# Tuning an antibody against a DUF465 protein

The target is a DUF465 domain-containing protein from Alcaligenaceae, or possibly one domain of it. The site is largely helical, with a loop between two helices and a stretch near the C-terminus.

Target sequence: MQEWTQEESIAYECARDAIGAEIALISAKIHDELEQGRLDDMVMQTLRAERSRLFQERAKLRAKDHEEIAKIRAMHGKIQTIT

Starting antibody Fv: VH: DVQLQESGPSLVKPSQTLSLTCSVTGDSLKRPNWSWIRKFPGNRLEYMGYVTSKGRKYYNPSLKSRISITRDTSKNQYYLDLNSVTTEDTATYYCANRGGDYWGQGTLVTVSA VL: DIVLTQSPATLSVTPGNSVSLSCRASQSIIMFLHWYQQKSHESPRLLIKAAFIRASGIPSRFSGSGSGTDFTLSINSVETEDFGMYFCQQNVYSSVTFGGGTKLEIK

In silico complex, binder last:
């Protein structure tokens, strides 16, 4: 069993939260498309595929993936949840 | 077949309110979420804001204190009001659906004393 | 606010040649980047949705690519009707912004 530092745990949870915020954003965009009456078009298919990709990315992430965690936090740090 | 047409004054004096109407014809009258966009001299586009079928609104922060976008679904018309205009508001004004599939022809509004 | 920087500002091309237009976002916009064409005295025309999906009726010589912050519009074998302004637009959040545009002109 490998122990996690507090710093590693915080960075890991921040990266997971950043991916989660992006998932929430895409879910909001899917809702916008449905509101406009767009069902099963290429944009909707693309949005659903990207959301699935992000779910997989979050599921595969490990606390010791320090370089990937830093990349995720830098890339997604400015994305805000739309509600 | 959806068609959009902007109407309103072509000349407005500084400090007045610019008021434009977008008239929409064609099928699916409840579907579009409407937006206003303007193009300045020098080919710069600015997205002004939108209103959705459920009443949700977005206004560009640079315009937020001056802009109002409203609708009358019984007339299938959408309105732009821009208060306290200056010469920097001189532009061609377009209405379009939010998705950008349908655009009006545009109307030039000049703000001049 | 999210700034979209388009380059080059002007692109001169001989018809028949291929070109690429760049749009760079100041922060990640995922795939919520759209491309518009505007010819003189016409309204904007949607070309590409969500970075790479051609809008209805758009010829296959137009294609889009990119994600995150760097996006490209490609025009293979430019035709005379393709000259005009090209704008990128983002709507990743509720805010919507346009790039400054690229003018495509005949060489």
């Amino acid at each position: 069993m490998q122990e996690w530092t507090q710093e590693e745990s915080i960075a890991y949870e921040c990266a997971r939260d950043a991916i989660g915020a992006e998932i929430a954003l895409i879910s909001a965009k899917i809702h916008d498309e449905l509101e406009q009456g767009r069902l099963d078009d290429m944009v909707m298919q693309t949005l659903r595929a990207e959301r699935s990709r992000l779910f997989q990315e979050r599921a595969k992430l490990r606390a010791k993936d320090h370089e990937e965690i830093a990349k995720i936090r830098a890339m997604h740090g400015k994305i805000q949840t739309i509600t | 077949d959806v068609q959009l047409q902007e109407s309103g004054p072509s000349l407005v004096k500084p400090s007045q309110t610019l008021s434009l109407t977008c008239s929409v014809t064609g099928d699916s009258l409840k579907r579009p979420n409407w937006s206003w966009i303007r193009k300045f001299p020098g080919n710069r586009l600015e997205y002004m804001g939108y209103v959705t079928s459920k009443g949700r609104k977005y206004y560009n922060p640079s315009l937020k204190s001056r802009i109002s976008i409203t609708r009358d679904t019984s007339k299938n018309q959408y309105y732009l009001d821009l208060n306290s205009v200056t010469t920097e508001d001189t532009a061609t004004y377009y209405c379009a659906n939010r998705g950008g599939d349908y655009w009006g022809q545009g109307t030039l509004v000049t703000v001049s004393a | 606010d999210i700034v979209l920087t388009q380059s080059p500002a002007t692109l001169s091309v001989t018809p028949g040649n291929s070109v690429s237009l760049s749009c760079r976002a100041s922060q990640s916009i995922i795939m919520f980047l759209h491309w518009y064409q505007q010819k003189s005295h016409e309204s904007p025309r949607l070309l590409i949705k969500a970075a790479f999906i051609r809008a209805s009726g758009i010829p296959s010589r137009f294609s889009g690519s990119g994600s995150g912050t760097d996006f490209t519009l490609s025009i293979n074998s430019v035709e005379t009707e393709d000259f005009g302004m090209y704008f990128c637009q983002q709507n990743v959040y509720s805010s919507v912004t346009f790039g400054g545009g690229t003018k495509l002109e005949i060489k």

Every structure and binding effect described here is a computational prediction, with nothing measured. Numbering runs sequentially along each chain and follows no antibody scheme. Binder residues are labelled heavy or light, and all others belong to the target. Each variant is built on the running best and compared with it.

## 1. Heavy K54Y

With heavy K54Y, the binder is predicted to hold the target about as tightly. Heavy Lys54, in CDR-H2, packs against target Glu35 without forming a salt bridge, and tyrosine does the same. The positive charge seems to add little here, and the starting design remains the running best.

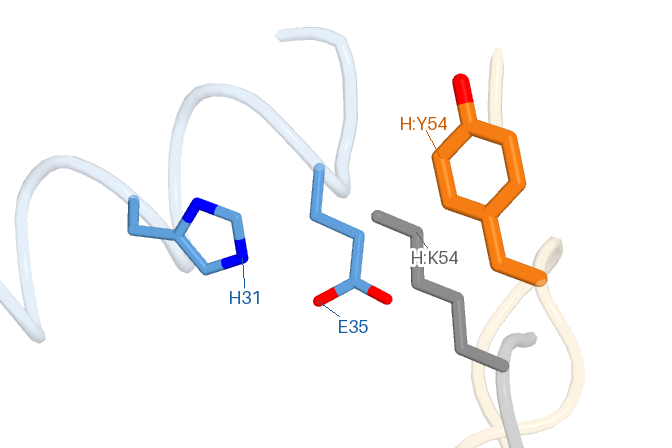
Heavy K54Y with target His31 and Glu35, showing the old side chain in gray, the new one in orange and target residues in blue. In every panel, a dashed line is a polar contact in that particular model; the description keeps to bonds found in a majority of the models.

## 2. Heavy R98Y

Our model suggests that heavy R98Y hinders recognition of the target. Heavy Arg98, in CDR-H3, forms a salt bridge with Asp32, despite the like charge of nearby Lys29. The tyrosine variant cannot be placed reliably, perhaps because this early interface leans on that bridge. Arginine stays.

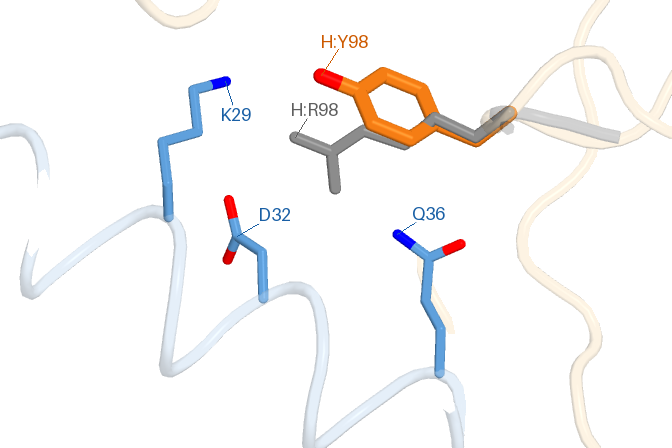
Heavy R98Y with target Lys29, Asp32 and Gln36.

## 3. Heavy S53P and R98N, light N91L

Together, heavy S53P, heavy R98N and light N91L severely compromise predicted affinity. Heavy Ser53 only grazes Glu35, but heavy Arg98 pairs with Asp32, and light Asn91 makes a backbone hydrogen bond with Lys29. No dependable pose emerges. The lost charge or a proline straining CDR-H2 could be responsible, and all three mutations are dropped.

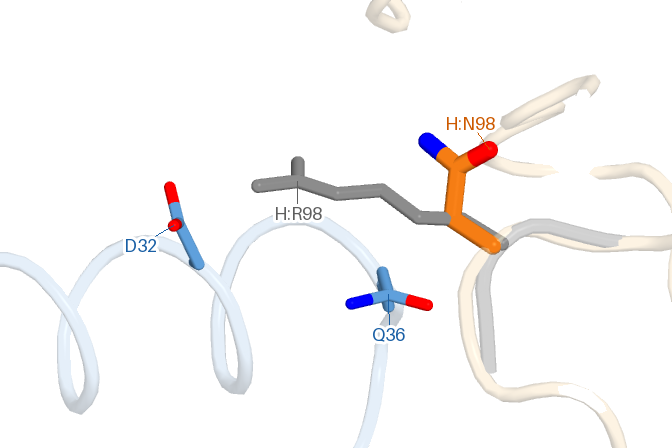
Heavy R98N, laid onto the earlier design's pose, with target Asp32 and Gln36.

## 4. Heavy D101E, light I53R and Y93F

For the mutant carrying heavy D101E, light I53R and light Y93F, computed binding is diminished. Beforehand, heavy Asp101 pairs with Arg38, light Ile53 rests on Met42 and Val43, and light Tyr93 hydrogen-bonds to the backbone from Lys78 to Gln80. The new pose is uncertain. Arginine seems a poor match for that hydrophobic patch, though its effect is not isolated. None is kept.

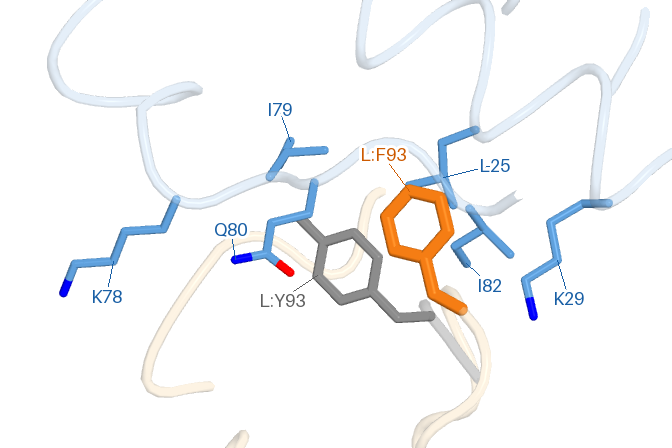
Light Y93F, laid onto the earlier design's pose, with target Leu25, Lys29, Lys78 to Gln80 and Ile82.

## 5. Heavy R31T and S53H, light Y93Q

With heavy R31T, heavy S53H and light Y93Q, the modelled binder appears to bind about as tightly. Heavy Thr31 gives up a marginal contact with Gln36, while heavy Pro32 now packs there and heavy His53 settles against Glu35. Light Gln93 lies on Leu25 and Ile82 without the tyrosine's hydrogen bonds, so those seem dispensable or compensated. The running best is unchanged.

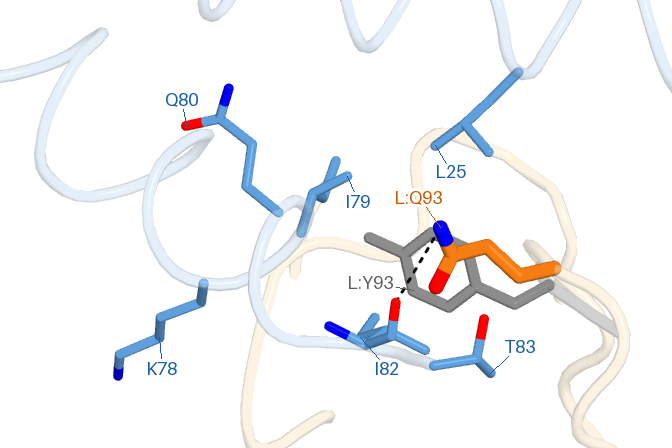
Light Y93Q with target Leu25, Lys78 to Gln80, Ile82 and Thr83.

## 6. Light I30M

Our model suggests that light I30M enhances recognition. In CDR-L1, light Ile30 touches Glu22 and Ile79. Methionine keeps Glu22 and trades Ile79 for Leu25 and Ile26. Its longer, unbranched side chain probably fits this hydrophobic helix face better. This variant becomes the running best.

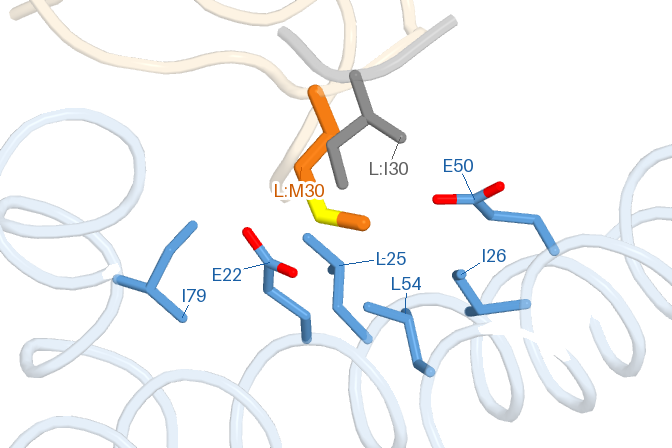
Light I30M with target Glu22, Leu25, Ile26, Glu50, Leu54 and Ile79.

## 7. Heavy R31S and N33A, light I53L

Combining heavy R31S, heavy N33A and light I53L is predicted to compromise affinity badly. In the running best, heavy Arg31 and Asn33 both pack on Gln36, while light Ile53 covers Met42, Val43 and Thr46. The variant has no trustworthy pose. Shortening both CDR-H1 residues may leave Gln36 unsupported, and leucine's different branching could also matter. The set is discarded.

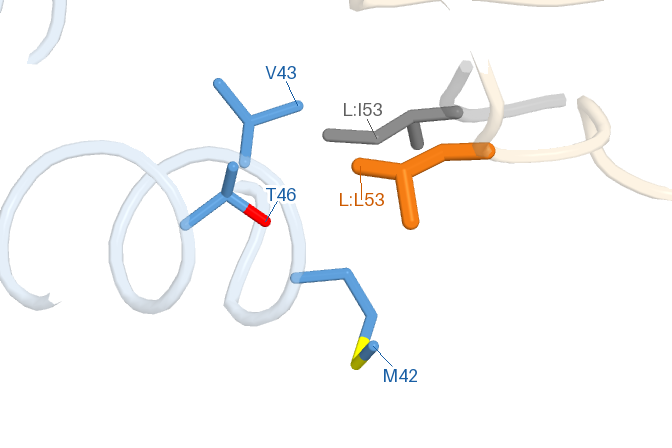
Light I53L with target Met42, Val43 and Thr46.

## 8. Heavy D101E, light F32L and V92R

The mutant with heavy D101E, light F32L and light V92R shows greatly diminished binding in the prediction. The original residues meet Arg38 (heavy Asp101), Ile26, Lys29 and Leu47 (light Phe32), and Leu25 (light Val92). The replacements cannot be located with confidence. Losing a broad aromatic ring and putting a charge beside Leu25 are both plausible costs. Nothing carries forward.

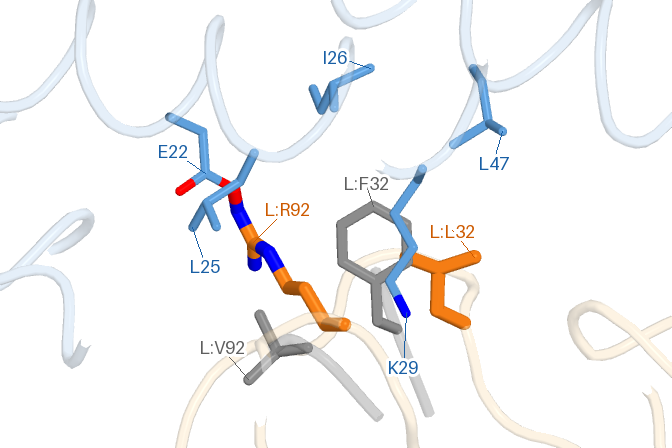
Light F32L and V92R with target Glu22, Leu25, Ile26, Lys29 and Leu47.

## 9. Heavy S53N and R98Q, light V92R

With heavy S53N, heavy R98Q and light V92R, the binder is expected to bind far less tightly. Heavy Ser53 has little contact to lose, but glutamine cannot reproduce heavy Arg98's salt bridge to Asp32, and arginine again replaces the valine on Leu25. With the pose unresolved, neither suspect can be singled out. The running best stands.

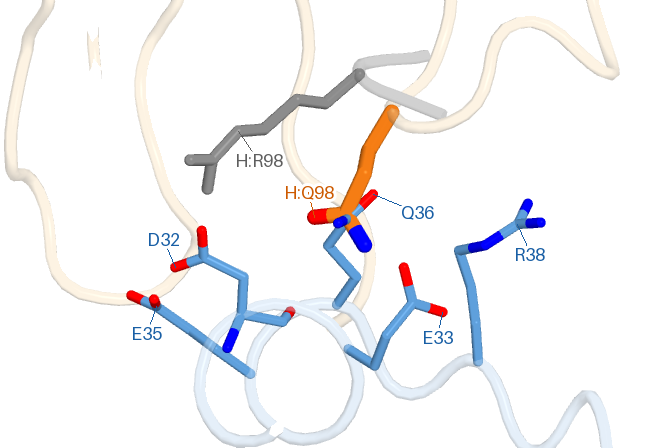
Heavy R98Q, laid onto the earlier design's pose, with target Asp32, Glu33, Glu35, Gln36 and Arg38.

## 10. Light S28T, M30V and M31I

Our model suggests that light S28T, M30V and M31I together hinder recognition. Light Thr28 gains packing on Met75, His76 and Ile79, and heavy Lys54 forms a salt bridge with Glu35. However, light Val30 no longer reaches Leu25, and light Ile31 keeps Leu47 but loses Thr46 and Glu50. Shorter, beta-branched residues seem to cover these helices poorly, so the variant is set aside.

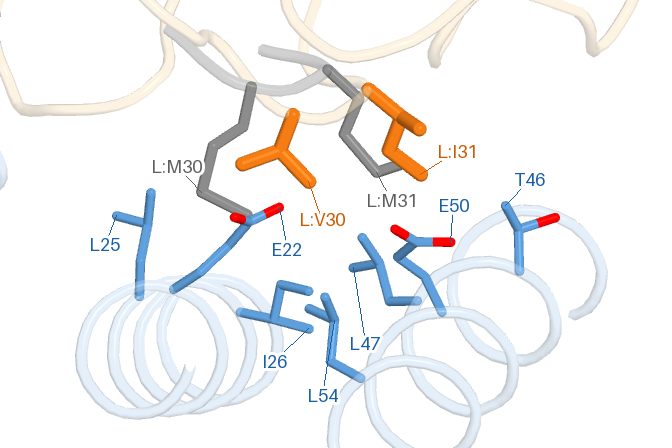
Light M30V and M31I with target Glu22, Leu25, Ile26, Thr46, Leu47, Glu50 and Leu54.

## 11. Heavy S53V and G99R, light Y93T

Heavy S53V, heavy G99R and light Y93T jointly boost predicted affinity. Heavy Gly99, in CDR-H3, offers only a backbone hydrogen bond to Gln36. Arginine keeps it, packs on Gln36, forms a salt bridge with Glu33 and hydrogen-bonds to the backbone of Glu33 and Arg38.

That network likely drives the gain, although it is not tested alone. Heavy Val53 makes no lasting contact, light Thr93 exchanges Leu25 for Gln80 while retaining Ile82, and heavy Asp101 loses its bridge to Arg38. All three mutations enter the running best.

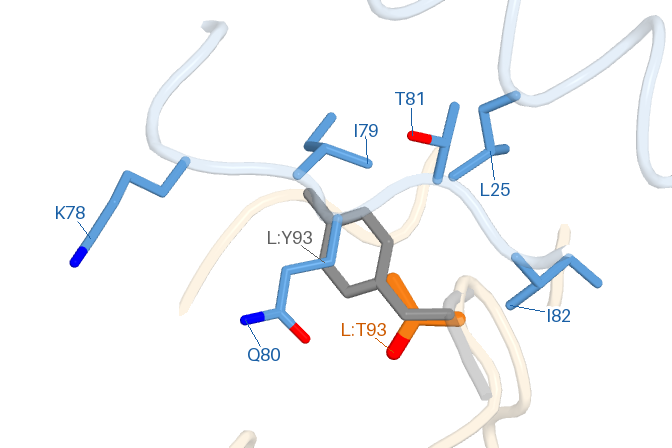
Light Y93T with target Leu25 and Lys78 to Ile82.

## 12. Heavy R31K, light Q27N and V92Y

For the heavy R31K, light Q27N and light V92Y mutant, modelled binding is diminished. Heavy Lys31 makes no steady contact, and the shorter light Asn27 loses a hydrogen bond to the Lys78 backbone. Light Tyr92 keeps Leu25 and hydrogen-bonds to Glu22, but the pose shifts: light Met30 leaves Glu22 for Thr46, Leu47 and Glu50, light Met31 loses Leu47, and light Phe32 loses Leu25. The bulky tyrosine may be displacing CDR-L1. None is retained.

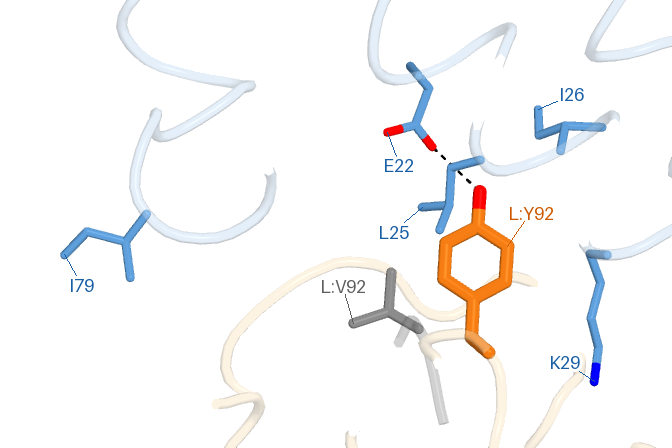
Light V92Y with target Glu22, Leu25, Ile26, Lys29 and Ile79.

## 13. Heavy P32L and D101Q, light S94N

With heavy P32L, heavy D101Q and light S94N, the binder is predicted to bind more tightly. Heavy Pro32 packs on Gln36, whereas leucine packs on Arg38. Arg38 also gains a salt bridge with heavy Asp27 and a hydrogen bond with the heavy Gly26 backbone, and heavy Arg31 bonds backbone to backbone with Gly37.

Removing proline may free CDR-H1 to fit the target loop, though the other mutations, which make no steady contact, could help indirectly. This is the new running best.

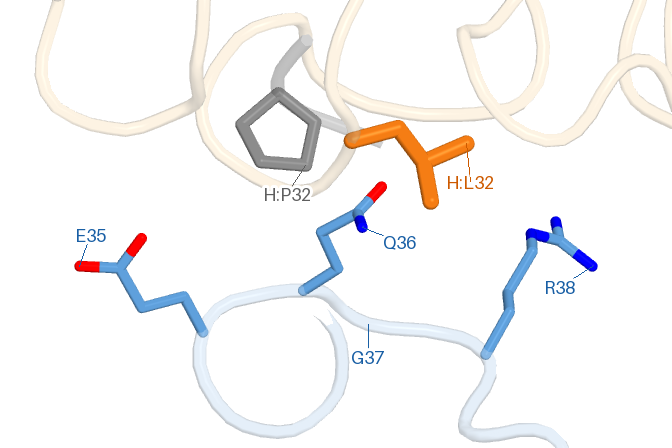
Heavy P32L with target Glu35, Gln36, Gly37 and Arg38.

## 14. Heavy V53T and R99D, light K49T

Our model suggests that heavy V53T, heavy R99D and light K49T strongly hinder recognition. Heavy Thr53 hydrogen-bonds to Glu35 and heavy Asp99 to Gln36, but the aspartate puts a negative charge near Glu33, where arginine had a salt bridge. Light Thr49, in the framework, loses lysine's bridge to Asp40 and scarcely reaches Val43. The new CDR-H1 bonds to Gly37 and Arg38 also vanish. Poorer charge matching is the likely cause, and the variant is dropped.

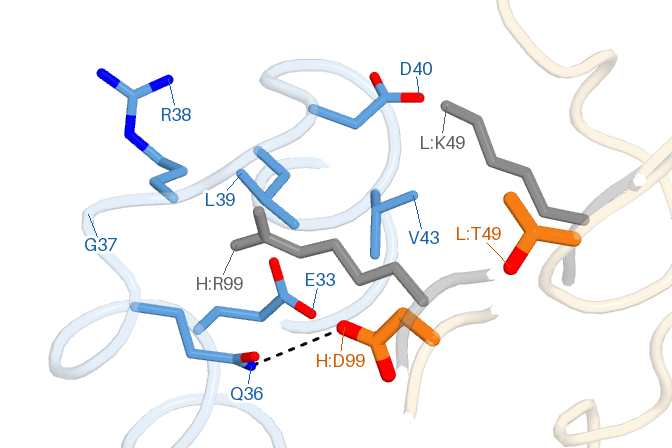
Heavy R99D and light K49T with target Glu33, Gln36 to Asp40, and Val43.

## 15. Heavy R98Y, light S28G and M30L

Heavy R98Y, light S28G and light M30L together leave predicted affinity about the same. Heavy Tyr98 replaces the Asp32 salt bridge with a hydrogen bond to Lys29, removing a like-charge pairing, while heavy Leu32 loses Arg38. Light Gly28 stays peripheral, and light Leu30 adds Leu25 to methionine's contacts with Glu22, Ile26 and Ile79.

Unlike in variant 2, tyrosine is accommodated, perhaps because the interface now has more support or because leucine compensates. The running best stays.

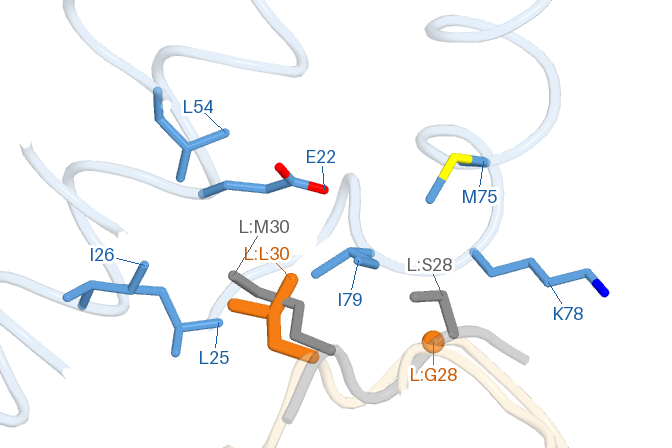
Light M30L and S28G with target Glu22, Leu25, Ile26, Leu54, Met75, Lys78 and Ile79.

## What this target wants

The best design is variant 13, with a confidently modelled interface and far better predicted binding than the start. It carries heavy P32L, S53V, G99R and D101Q, and light I30M, Y93T and S94N.

Final sequence: VH: DVQLQESGPSLVKPSQTLSLTCSVTGDSLKRLNWSWIRKFPGNRLEYMGYVTVKGRKYYNPSLKSRISITRDTSKNQYYLDLNSVTTEDTATYYCANRRGQYWGQGTLVTVSA VL: DIVLTQSPATLSVTPGNSVSLSCRASQSIMMFLHWYQQKSHESPRLLIKAAFIRASGIPSRFSGSGSGTDFTLSINSVETEDFGMYFCQQNVTNSVTFGGGTKLEIK

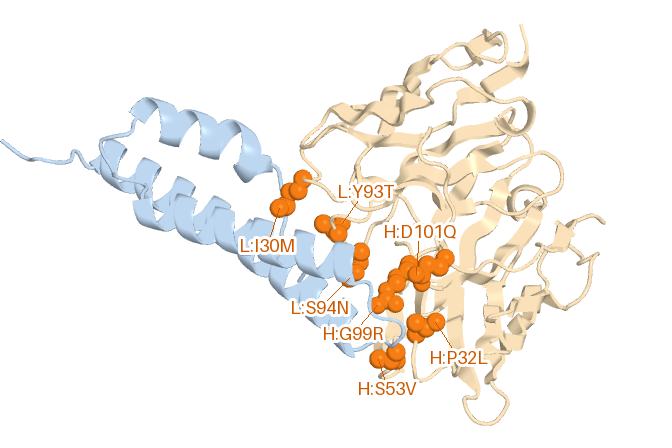
The final complex, with the target in pale blue, the binder in pale orange and side chains that differ from the start as orange spheres.

On the helices, the predictions favor hydrophobic side chains with reach: methionine or perhaps leucine at light 30, with light Met31 and Phe32, covering Leu25, Ile26 and Leu47. Compact light Val92 suits Leu25, and light Ile53 suits Met42 and Val43.

Around the loop, they favor complementary charges: heavy Arg99 for Glu33, light Lys49 for Asp40 and heavy Asp27 for Arg38, with heavy Leu32 packing alongside and heavy Asn33 holding Gln36. Heavy Arg98 is the safer choice opposite Asp32, though its importance depends on context. Heavy 53 and 54 and light 93 accept more variety.

The predictions discourage acid at heavy 99, arginine against the hydrophobic patches, bulk at light 92 and shorter side chains at light 30 to 32. Most of these lessons come from grouped mutations, and light I30M is the only gain shown on its own.